Researcher: The target is a quercetin dioxygenase-like cupin family protein from Bacteroidota, possibly just one domain of it. Its sequence is: MKQSKEFLLHKEIAVETVGNGVTRQIFGYNSQILLAKITFEKGSIGDVHQHPHVQTSYIESGKFEVMINNSKQILEKGDGFFVPGDTDHGVVCLEAGVIIDTFTPAREDFLK

The starting binder is a nanobody, numbered sequentially along its chain: EVQLVESGGGLVQAGGSLRLSCVASGIGVRMIANAWYRQPPGNERDWVATIFGESTYYADSVKGRFTVSRDNAKNTLYLQMNSLEPEDTATYYCWDVDRMIWGQGTLVTVSS

Modelled complex:
């Protein structure tokens, strides 16, 4: 699998539309790990699928209701959440903002 | 191919009610994360309501007047609109998050 550059400048990273009101920039990665910056508009929904990758996420800005299996929690700037592998999860953007997602192993489906 | 078809729009007087439907068709269709958006004449598409699992979320402008719901047996998303105001005049669109598809829209006109 490919490896990213060591330094990733946001102005040089492609912004990919991945849903209505949802964009993604892929930052650092190799086969073992991937970090992505996901930007949401109010009302947009992110990722309602499960995946085998373990995910840890951080709310950089905005406000979100995060659902993991049958549990839900409103999170805001400075909060985080953890998603074990093969676990249904998703987010609803309540106030426009940014979530930083890290996956292990890397989400190869993002690296087309 | 999966399609979304909205219906139930029409002309209604201020203070009235309408119920919109969005039927999803196709093999293996399941609605989990869905939203209603609206596009007022000459304006951009605005978020109205979101349903994710059993949770519902509303834009401030419609909270208390509109109710989103889903019937999974019929693969149908509903938007019950009460106490309609002329400002609610718009084409209403159904959005399916997982499939990243829009319906064709149904026009709601609210007269004074």
């Amino acid at each position: 699998m490919k490896q990213s550059k060591e330094f990733l400048l946001h102005k040089e990273i492609a912004v990919e539309t991945v849903g209505n009101g949802v964009t993604r920039q892929i930052f650092g990665y190799n086969s073992q790990i991937l970090l992505a910056k996901i930007t949401f508009e109010k009302g947009s929904i992110g990722d309602v699928h499960q995946h085998p990758h373990v995910q840890t996420s951080y709310i950089e800005s905005g406000k979100f209701e995060v659902m993991i299996n049958n549990s839900k929690q409103i999170l805001e700037k400075g909060d985080g959440f953890f998603v074990p592998g093969d676990t249904d999860h998703g987010v609803v953007c309540l106030e426009a903002g940014v979530i930083i997602d890290t996956f292990t192993p890397a989400r190869e489906d993002f690296l087309k | 191919e999966v399609q979304l078809v909205e219906s139930g729009g029409g002309l209604v007087q201020a203070g009235g009610s309408l119920r919109l439907s969005c039927v999803a068709s196709g093999i293996g269709v399941r609605m989990i994360a869905n939203a209603w958006y609206r596009q007022p004449p000459g304006n951009e598409r605005d978020w109205v309501a979101t349903i994710f699992g059993e949770s519902t979320y509303y834009a401030d402008s419609v909270k208390g007047r509109f109710t989103v719901s889903r019937d999974n047996a019929k693969n149908t998303l509903y938007l019950q609109m009460n106490s309609l105001e002329p400002e609610d005049t718009a084409t209403y669109y159904c959005w399916d998050v997982d499939r990243m598809i829009w319906g064709q829209g149904t026009l709601v006109t609210v007269s004074s």

What is the site like?

Modeller: It spans strands and loops, with the target's hydrophobic Ile45, Met67 and Val92 near its charged Asp47, Glu65 and Lys72. All structures and binding effects here are computed, not measured, and may be mistaken.

Researcher: What do Thr50Asp and Ser55Arg do in CDR2?

Modeller: They make a much poorer predicted binder, with no reliable pose. Originally, Thr50 hydrogen-bonds to the target's Gly43 backbone and touches its Ile45, while Ser55 hydrogen-bonds to target Lys72. Aspartate may be costly to bury, and arginine may repel the lysine.

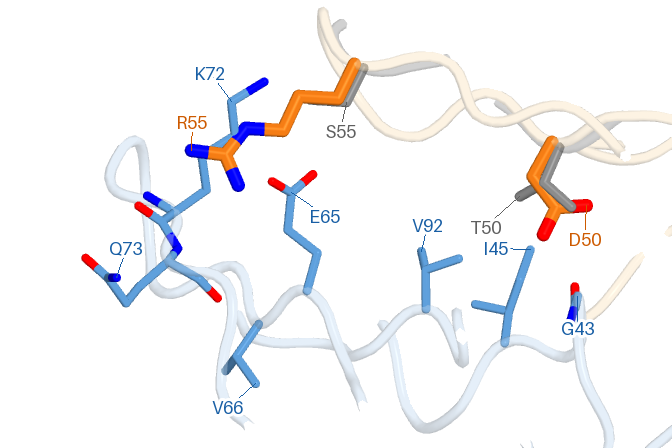
Thr50Asp and Ser55Arg overlaid on the earlier pose near target Gly43, Ile45 and Lys72, with old side chains gray, new ones orange and target residues blue. Each close-up shows one of several predicted models, with close polar atoms joined by dashes; the text goes by what most predictions agree on, which may be fewer bonds.

Researcher: And Phe52His in CDR2 with Asp98Pro in CDR3?

Modeller: This variant is a far poorer predicted binder and finds no convincing placement. Phe52 rests on target Val48, Met67, Gly90 and Val92, a greasy patch that probably suits histidine less. Proline could also distort CDR3, where Asp98 touches target His49.

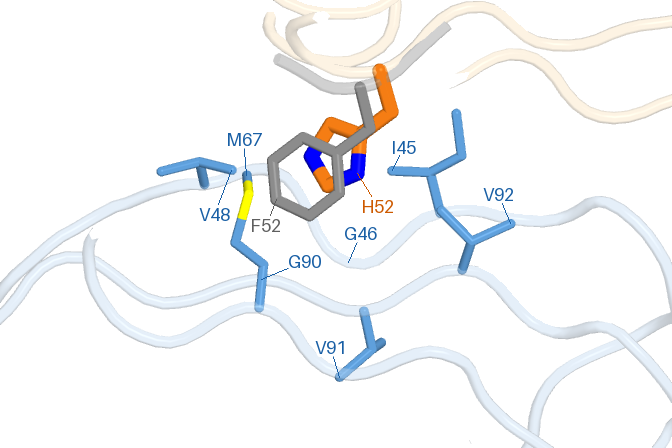
Phe52His beside target Val48, Met67 and Val92.

Researcher: What about Phe52Asp, Ser55Ile and Tyr57Met?

Modeller: The predicted binder is much poorer, its pose uncertain. The incumbent's Tyr57, in CDR2, hydrogen-bonds to target Glu65 and lies on target Val92 and Leu94. These substitutions remove two hydrogen-bonding hydroxyls and put a charge where the greasy patch needs covering; any could be responsible.

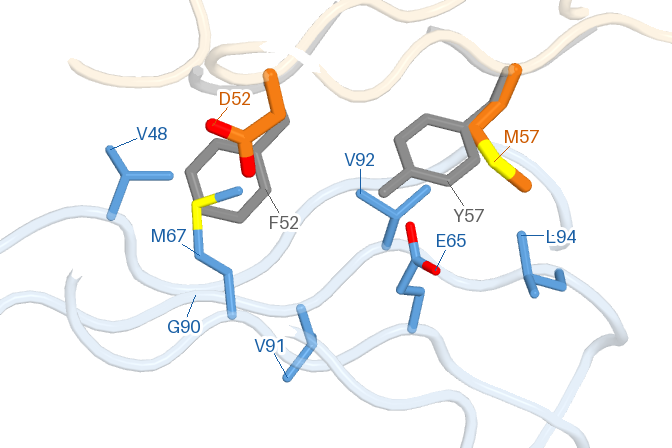
Phe52Asp and Tyr57Met overlaid on the earlier pose near target Glu65, Met67 and Val92.

Researcher: How do Asp98Thr and Met100Leu fare in CDR3?

Modeller: They give a poorer predicted binder. Position 98 trades contact with target His49 for a hydrogen bond to target Asp47, and Phe52 picks up target Val91. But Leu100 only grazes target Val18 and Gly19, perhaps lacking the reach that lets methionine settle on Val18.

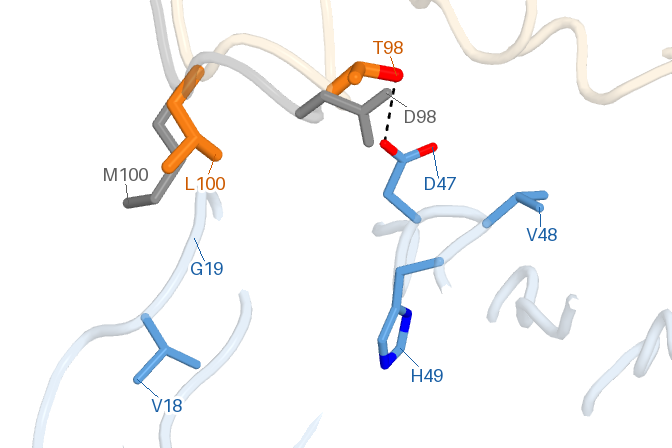
Asp98Thr and Met100Leu near target Val18, Asp47 and His49.

Researcher: And Ser55Val with Asp98His?

Modeller: That is a far poorer predicted binder, without a dependable pose. Valine cannot keep serine's hydrogen bond to target Lys72, a plausible cause, though histidine's share is unknown.

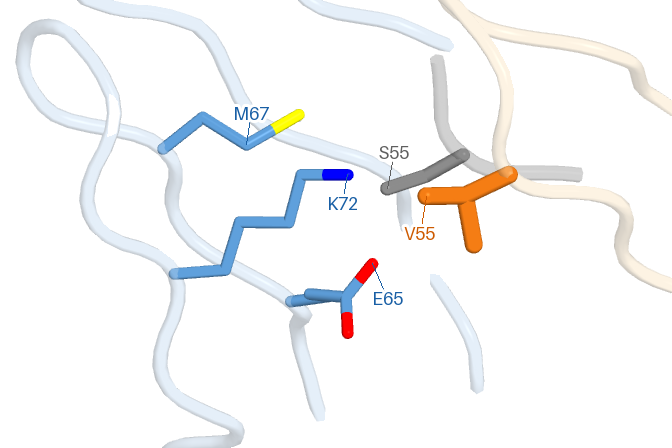
Ser55Val near target Glu65, Met67 and Lys72.

Researcher: What happens with Ala33Val in CDR1, plus Phe52Trp and Tyr57Lys?

Modeller: The result is a much poorer predicted binder with no trustworthy placement. Valine may crowd target Ile45, which Ala33 already touches, and tryptophan may overfill its patch. Lysine could pair with target Glu65 but gives up tyrosine's flat ring.

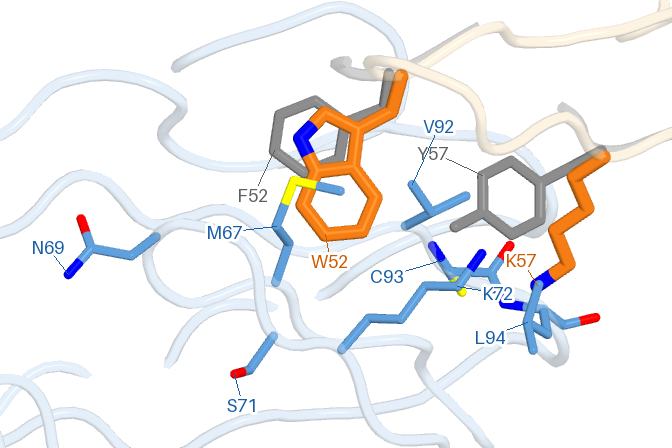
Phe52Trp and Tyr57Lys overlaid on the earlier pose near target Met67, Val92 and Leu94.

Researcher: And Thr50Leu, Phe52Leu and Ser55Ala?

Modeller: Again the predicted binder is far poorer, and its pose unresolved. Leu52 stays hydrophobic, but positions 50 and 55 lose the hydroxyls that bond to target Gly43 and Lys72, which may matter more. The starting design remains the incumbent.

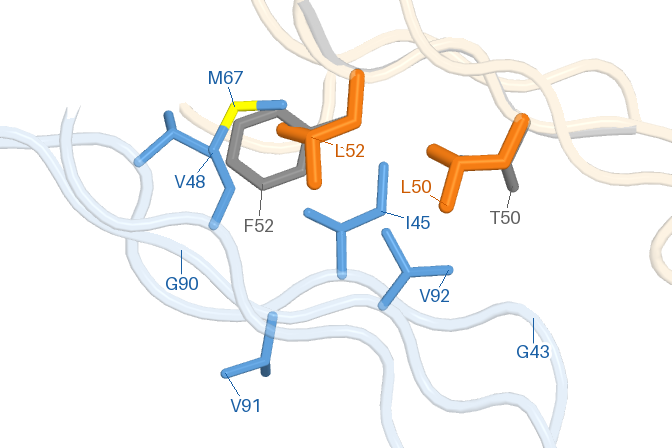
Phe52Leu and Thr50Leu overlaid on the earlier pose near target Gly43, Ile45 and Met67.

Researcher: What of Thr50Ser with Gly53Arg, both in CDR2?

Modeller: This is a much better predicted binder and becomes the incumbent. Ser50 keeps the bond to target Gly43 but loses contact with target Ile45. Where Gly53 had no lasting contact, arginine lies along target Met67 and hydrogen-bonds to the target's Asn69 backbone. That added reach probably explains the gain, although the substitutions come together.

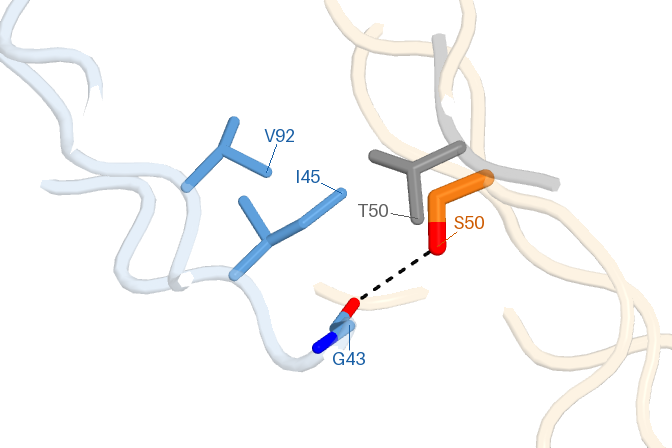
Thr50Ser near target Gly43, Ile45 and Val92.

Researcher: And Ala33Gly with Val97Asn in CDR3?

Modeller: It is a comparable predicted binder, so the incumbent stays. Gly33 almost loses target Ile45, while Asn97 keeps valine's contact with that residue and adds a hydrogen bond to its backbone. Asp98 no longer touches target Asp47. Gains and losses may cancel.

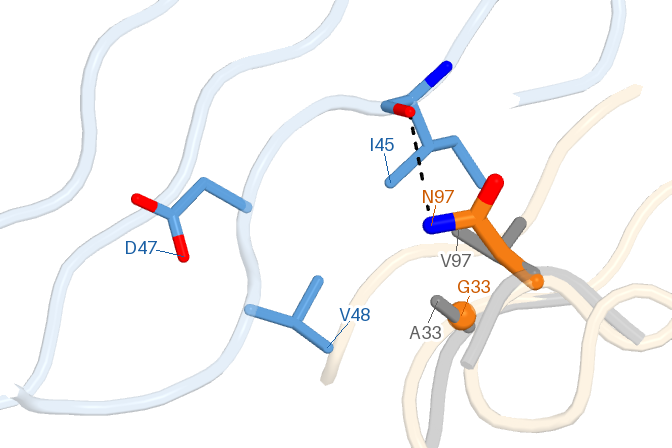
Val97Asn and Ala33Gly near target Ile45 and Asp47.

Researcher: What about Asn34Ser in CDR1, with Ser55Asn and Tyr57Leu?

Modeller: They yield a much poorer predicted binder. Position 34 merely brushes target Ile45 either way, and Asn55 still bonds to target Lys72 while also touching target Glu65. Leu57 covers target Val92 and Leu94 but loses tyrosine's contact and hydrogen bond with Glu65, the likeliest cost.

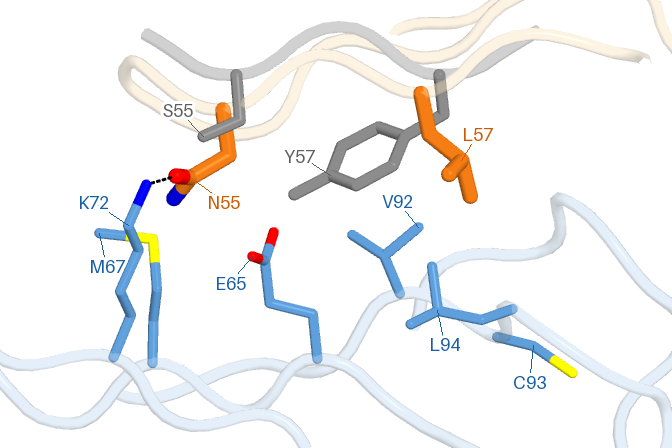
Tyr57Leu and Ser55Asn near target Glu65, Lys72, Val92 and Leu94.

Researcher: And Ile51Val and Arg53Ile in CDR2, with Trp95Gln in CDR3?

Modeller: A far poorer predicted binder results, with no credible pose. Ile51 hardly meets the target, but isoleucine at 53 cannot copy arginine's bond to target Asn69, and glutamine lacks the broad ring Trp95 sets against target Asn20. Either loss could matter.

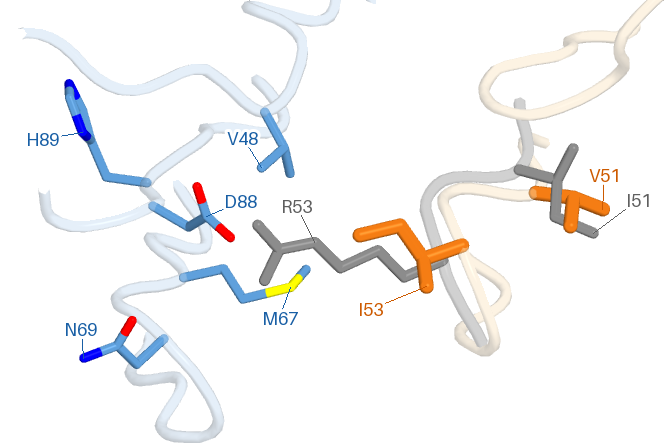
Arg53Ile and Ile51Val near target Met67, Asn69 and Asp88.

Researcher: How about Ser50Arg, Arg53Val and Ser55Ile?

Modeller: That makes a much poorer predicted binder, with no settled placement. All three side chains hydrogen-bond to the target in the incumbent. Valine and isoleucine cannot, and arginine is probably too large beside target Gly43.

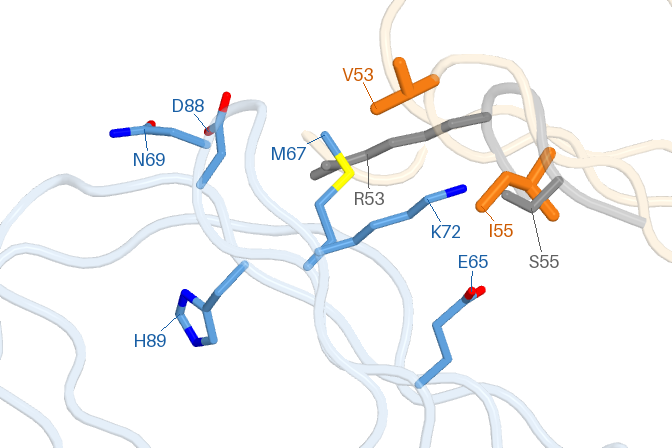
Arg53Val and Ser55Ile near target Met67, Asn69 and Lys72.

Researcher: What if Ala33Gly and Val97Asn come with Ser50Thr?

Modeller: This is a better predicted binder and the new incumbent. Thr50 keeps the bond to target Gly43 and regains target Ile45, which Asn97 touches and Gly33 only skims. That comes despite losing contact between Asp98 and target Asp47, and a salt bridge from binder Asp60 to target Lys42. The other two substitutions were neutral together, so threonine makes the difference here, probably through its methyl group.

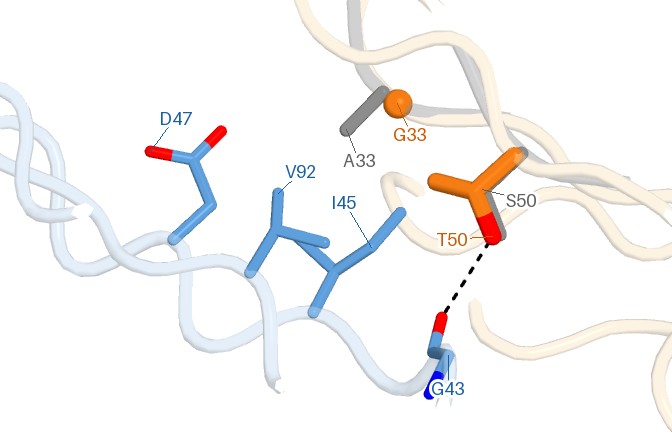
Ser50Thr and Ala33Gly near target Gly43, Ile45 and Asp47.

Researcher: And Ile32Asn in CDR1, with Phe52Leu and Asp98His?

Modeller: The variant is a better predicted binder, and all three carry forward. Unlike the unengaged Ile32, Asn32 touches target Asp47 and hydrogen-bonds to the target's Val48 backbone. His98 removes a negative charge near Asp47, and its backbone bonds to that residue, as does Gly33's. Leu52 covers target Ile45, Val48, Met67 and Val92, giving up Asp47 and Gly90, while Thr50 gains target Val92 and Arg53 gains target Val48. Leu52 and His98 both appeared in much poorer variants, so their companions evidently matter.

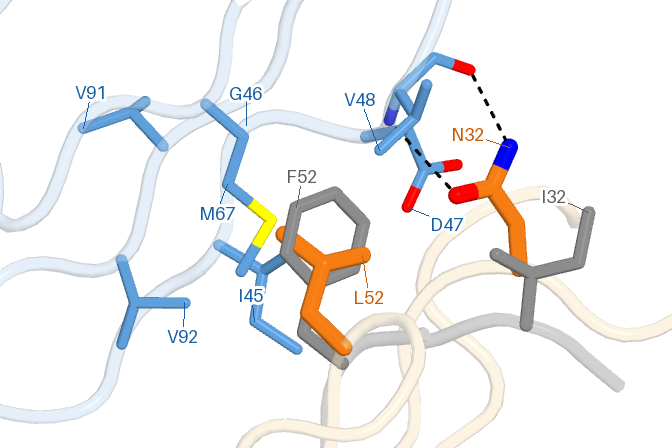
Phe52Leu and Ile32Asn near target Ile45, Asp47, Val48 and Met67.

Researcher: What do Asn34Thr, Leu52Phe and Asn97Arg do?

Modeller: They produce a far poorer predicted binder. Position 34 stays marginal, Phe52 adds contact with target Asp47, and Arg97 replaces asparagine's hydrogen bonds to target Ile45 and Asp47 with an Asp47 salt bridge and a backbone bond to target Asn20. The binder's Tyr37 and Trp95 gain contacts too. However, Asn32 and Gly33 lose their hold on target Asp47 and Val48, suggesting that the bulkier side chains displace CDR1.

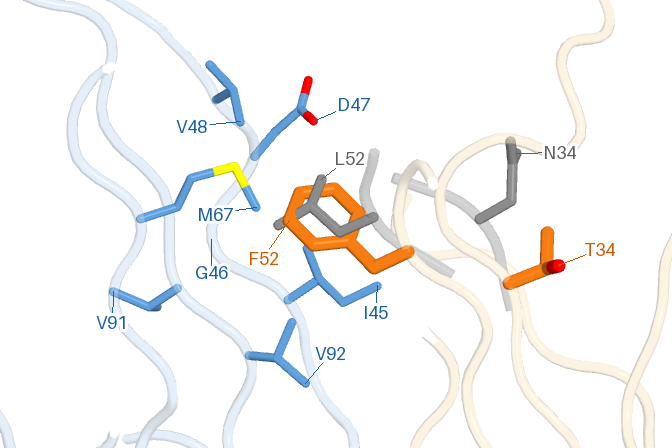
Leu52Phe and Asn34Thr near target Ile45, Asp47 and Val48.

Researcher: And Gly33Ala, with Arg99His and Met100Leu in CDR3?

Modeller: The predicted binder is poorer. Ala33 touches target Ile45 but loses the backbone bond to target Asp47; Asn32 also lets go, and Arg53 leaves target Met67. Position 99 has no regular contact either way, and Leu100 again only grazes target Val18 and Gly19. Loosening in both CDR1 and CDR3 may contribute.

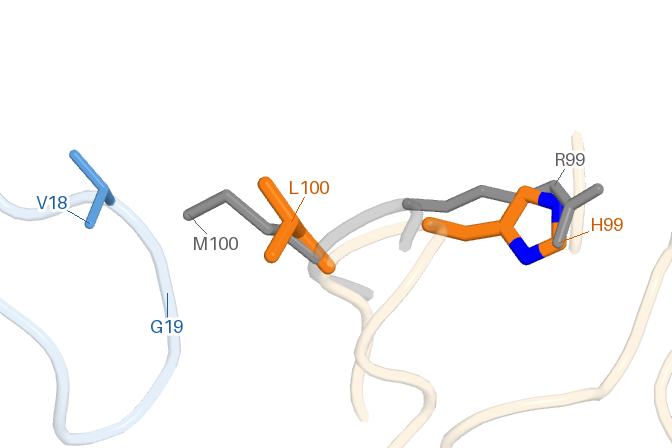
Met100Leu and Arg99His near target Val18 and Gly19.

Researcher: Which design is best overall?

Modeller: The incumbent with Ile32Asn, Ala33Gly, Phe52Leu, Gly53Arg, Val97Asn and Asp98His, a far better predicted binder than the start, with a confidently modelled interface: EVQLVESGGGLVQAGGSLRLSCVASGIGVRMNGNAWYRQPPGNERDWVATILRESTYYADSVKGRFTVSRDNAKNTLYLQMNSLEPEDTATYYCWDNHRMIWGQGTLVTVSS

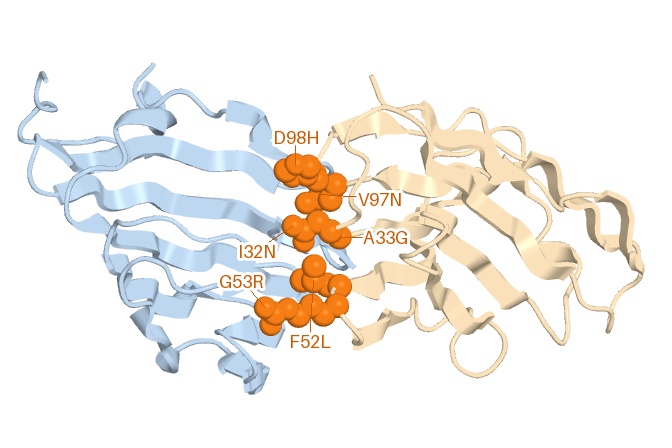
The final complex, target pale blue and binder pale orange, with side chains that differ from the start as orange spheres.

Researcher: So what does this target want?

Modeller: In CDR2, the predictions favor a small hydroxyl-bearing residue at 50, preferably threonine, for target Gly43 and Ile45, and a moderately sized hydrophobe at 52 over target Met67 and Val92. Arg53 reaches target Asn69 and, in the final model, forms a salt bridge with target Asp88. Ser55 and Tyr57 serve target Lys72 and Glu65.

Around target Asp47, they favor Asn32, Gly33, Asn97 and His98, which supply hydrogen bonds without a repelling charge. Met100 covers target Val18 and Gly19, while the binder's Tyr37, Trp95 and Trp102 meet target Asn20.

They disfavor charge at 50 or 52, losing the hydroxyls at 55 and 57, leucine at 100, and bulk that dislodges CDR1. Since substitutions came in groups, most of these preferences remain inferences.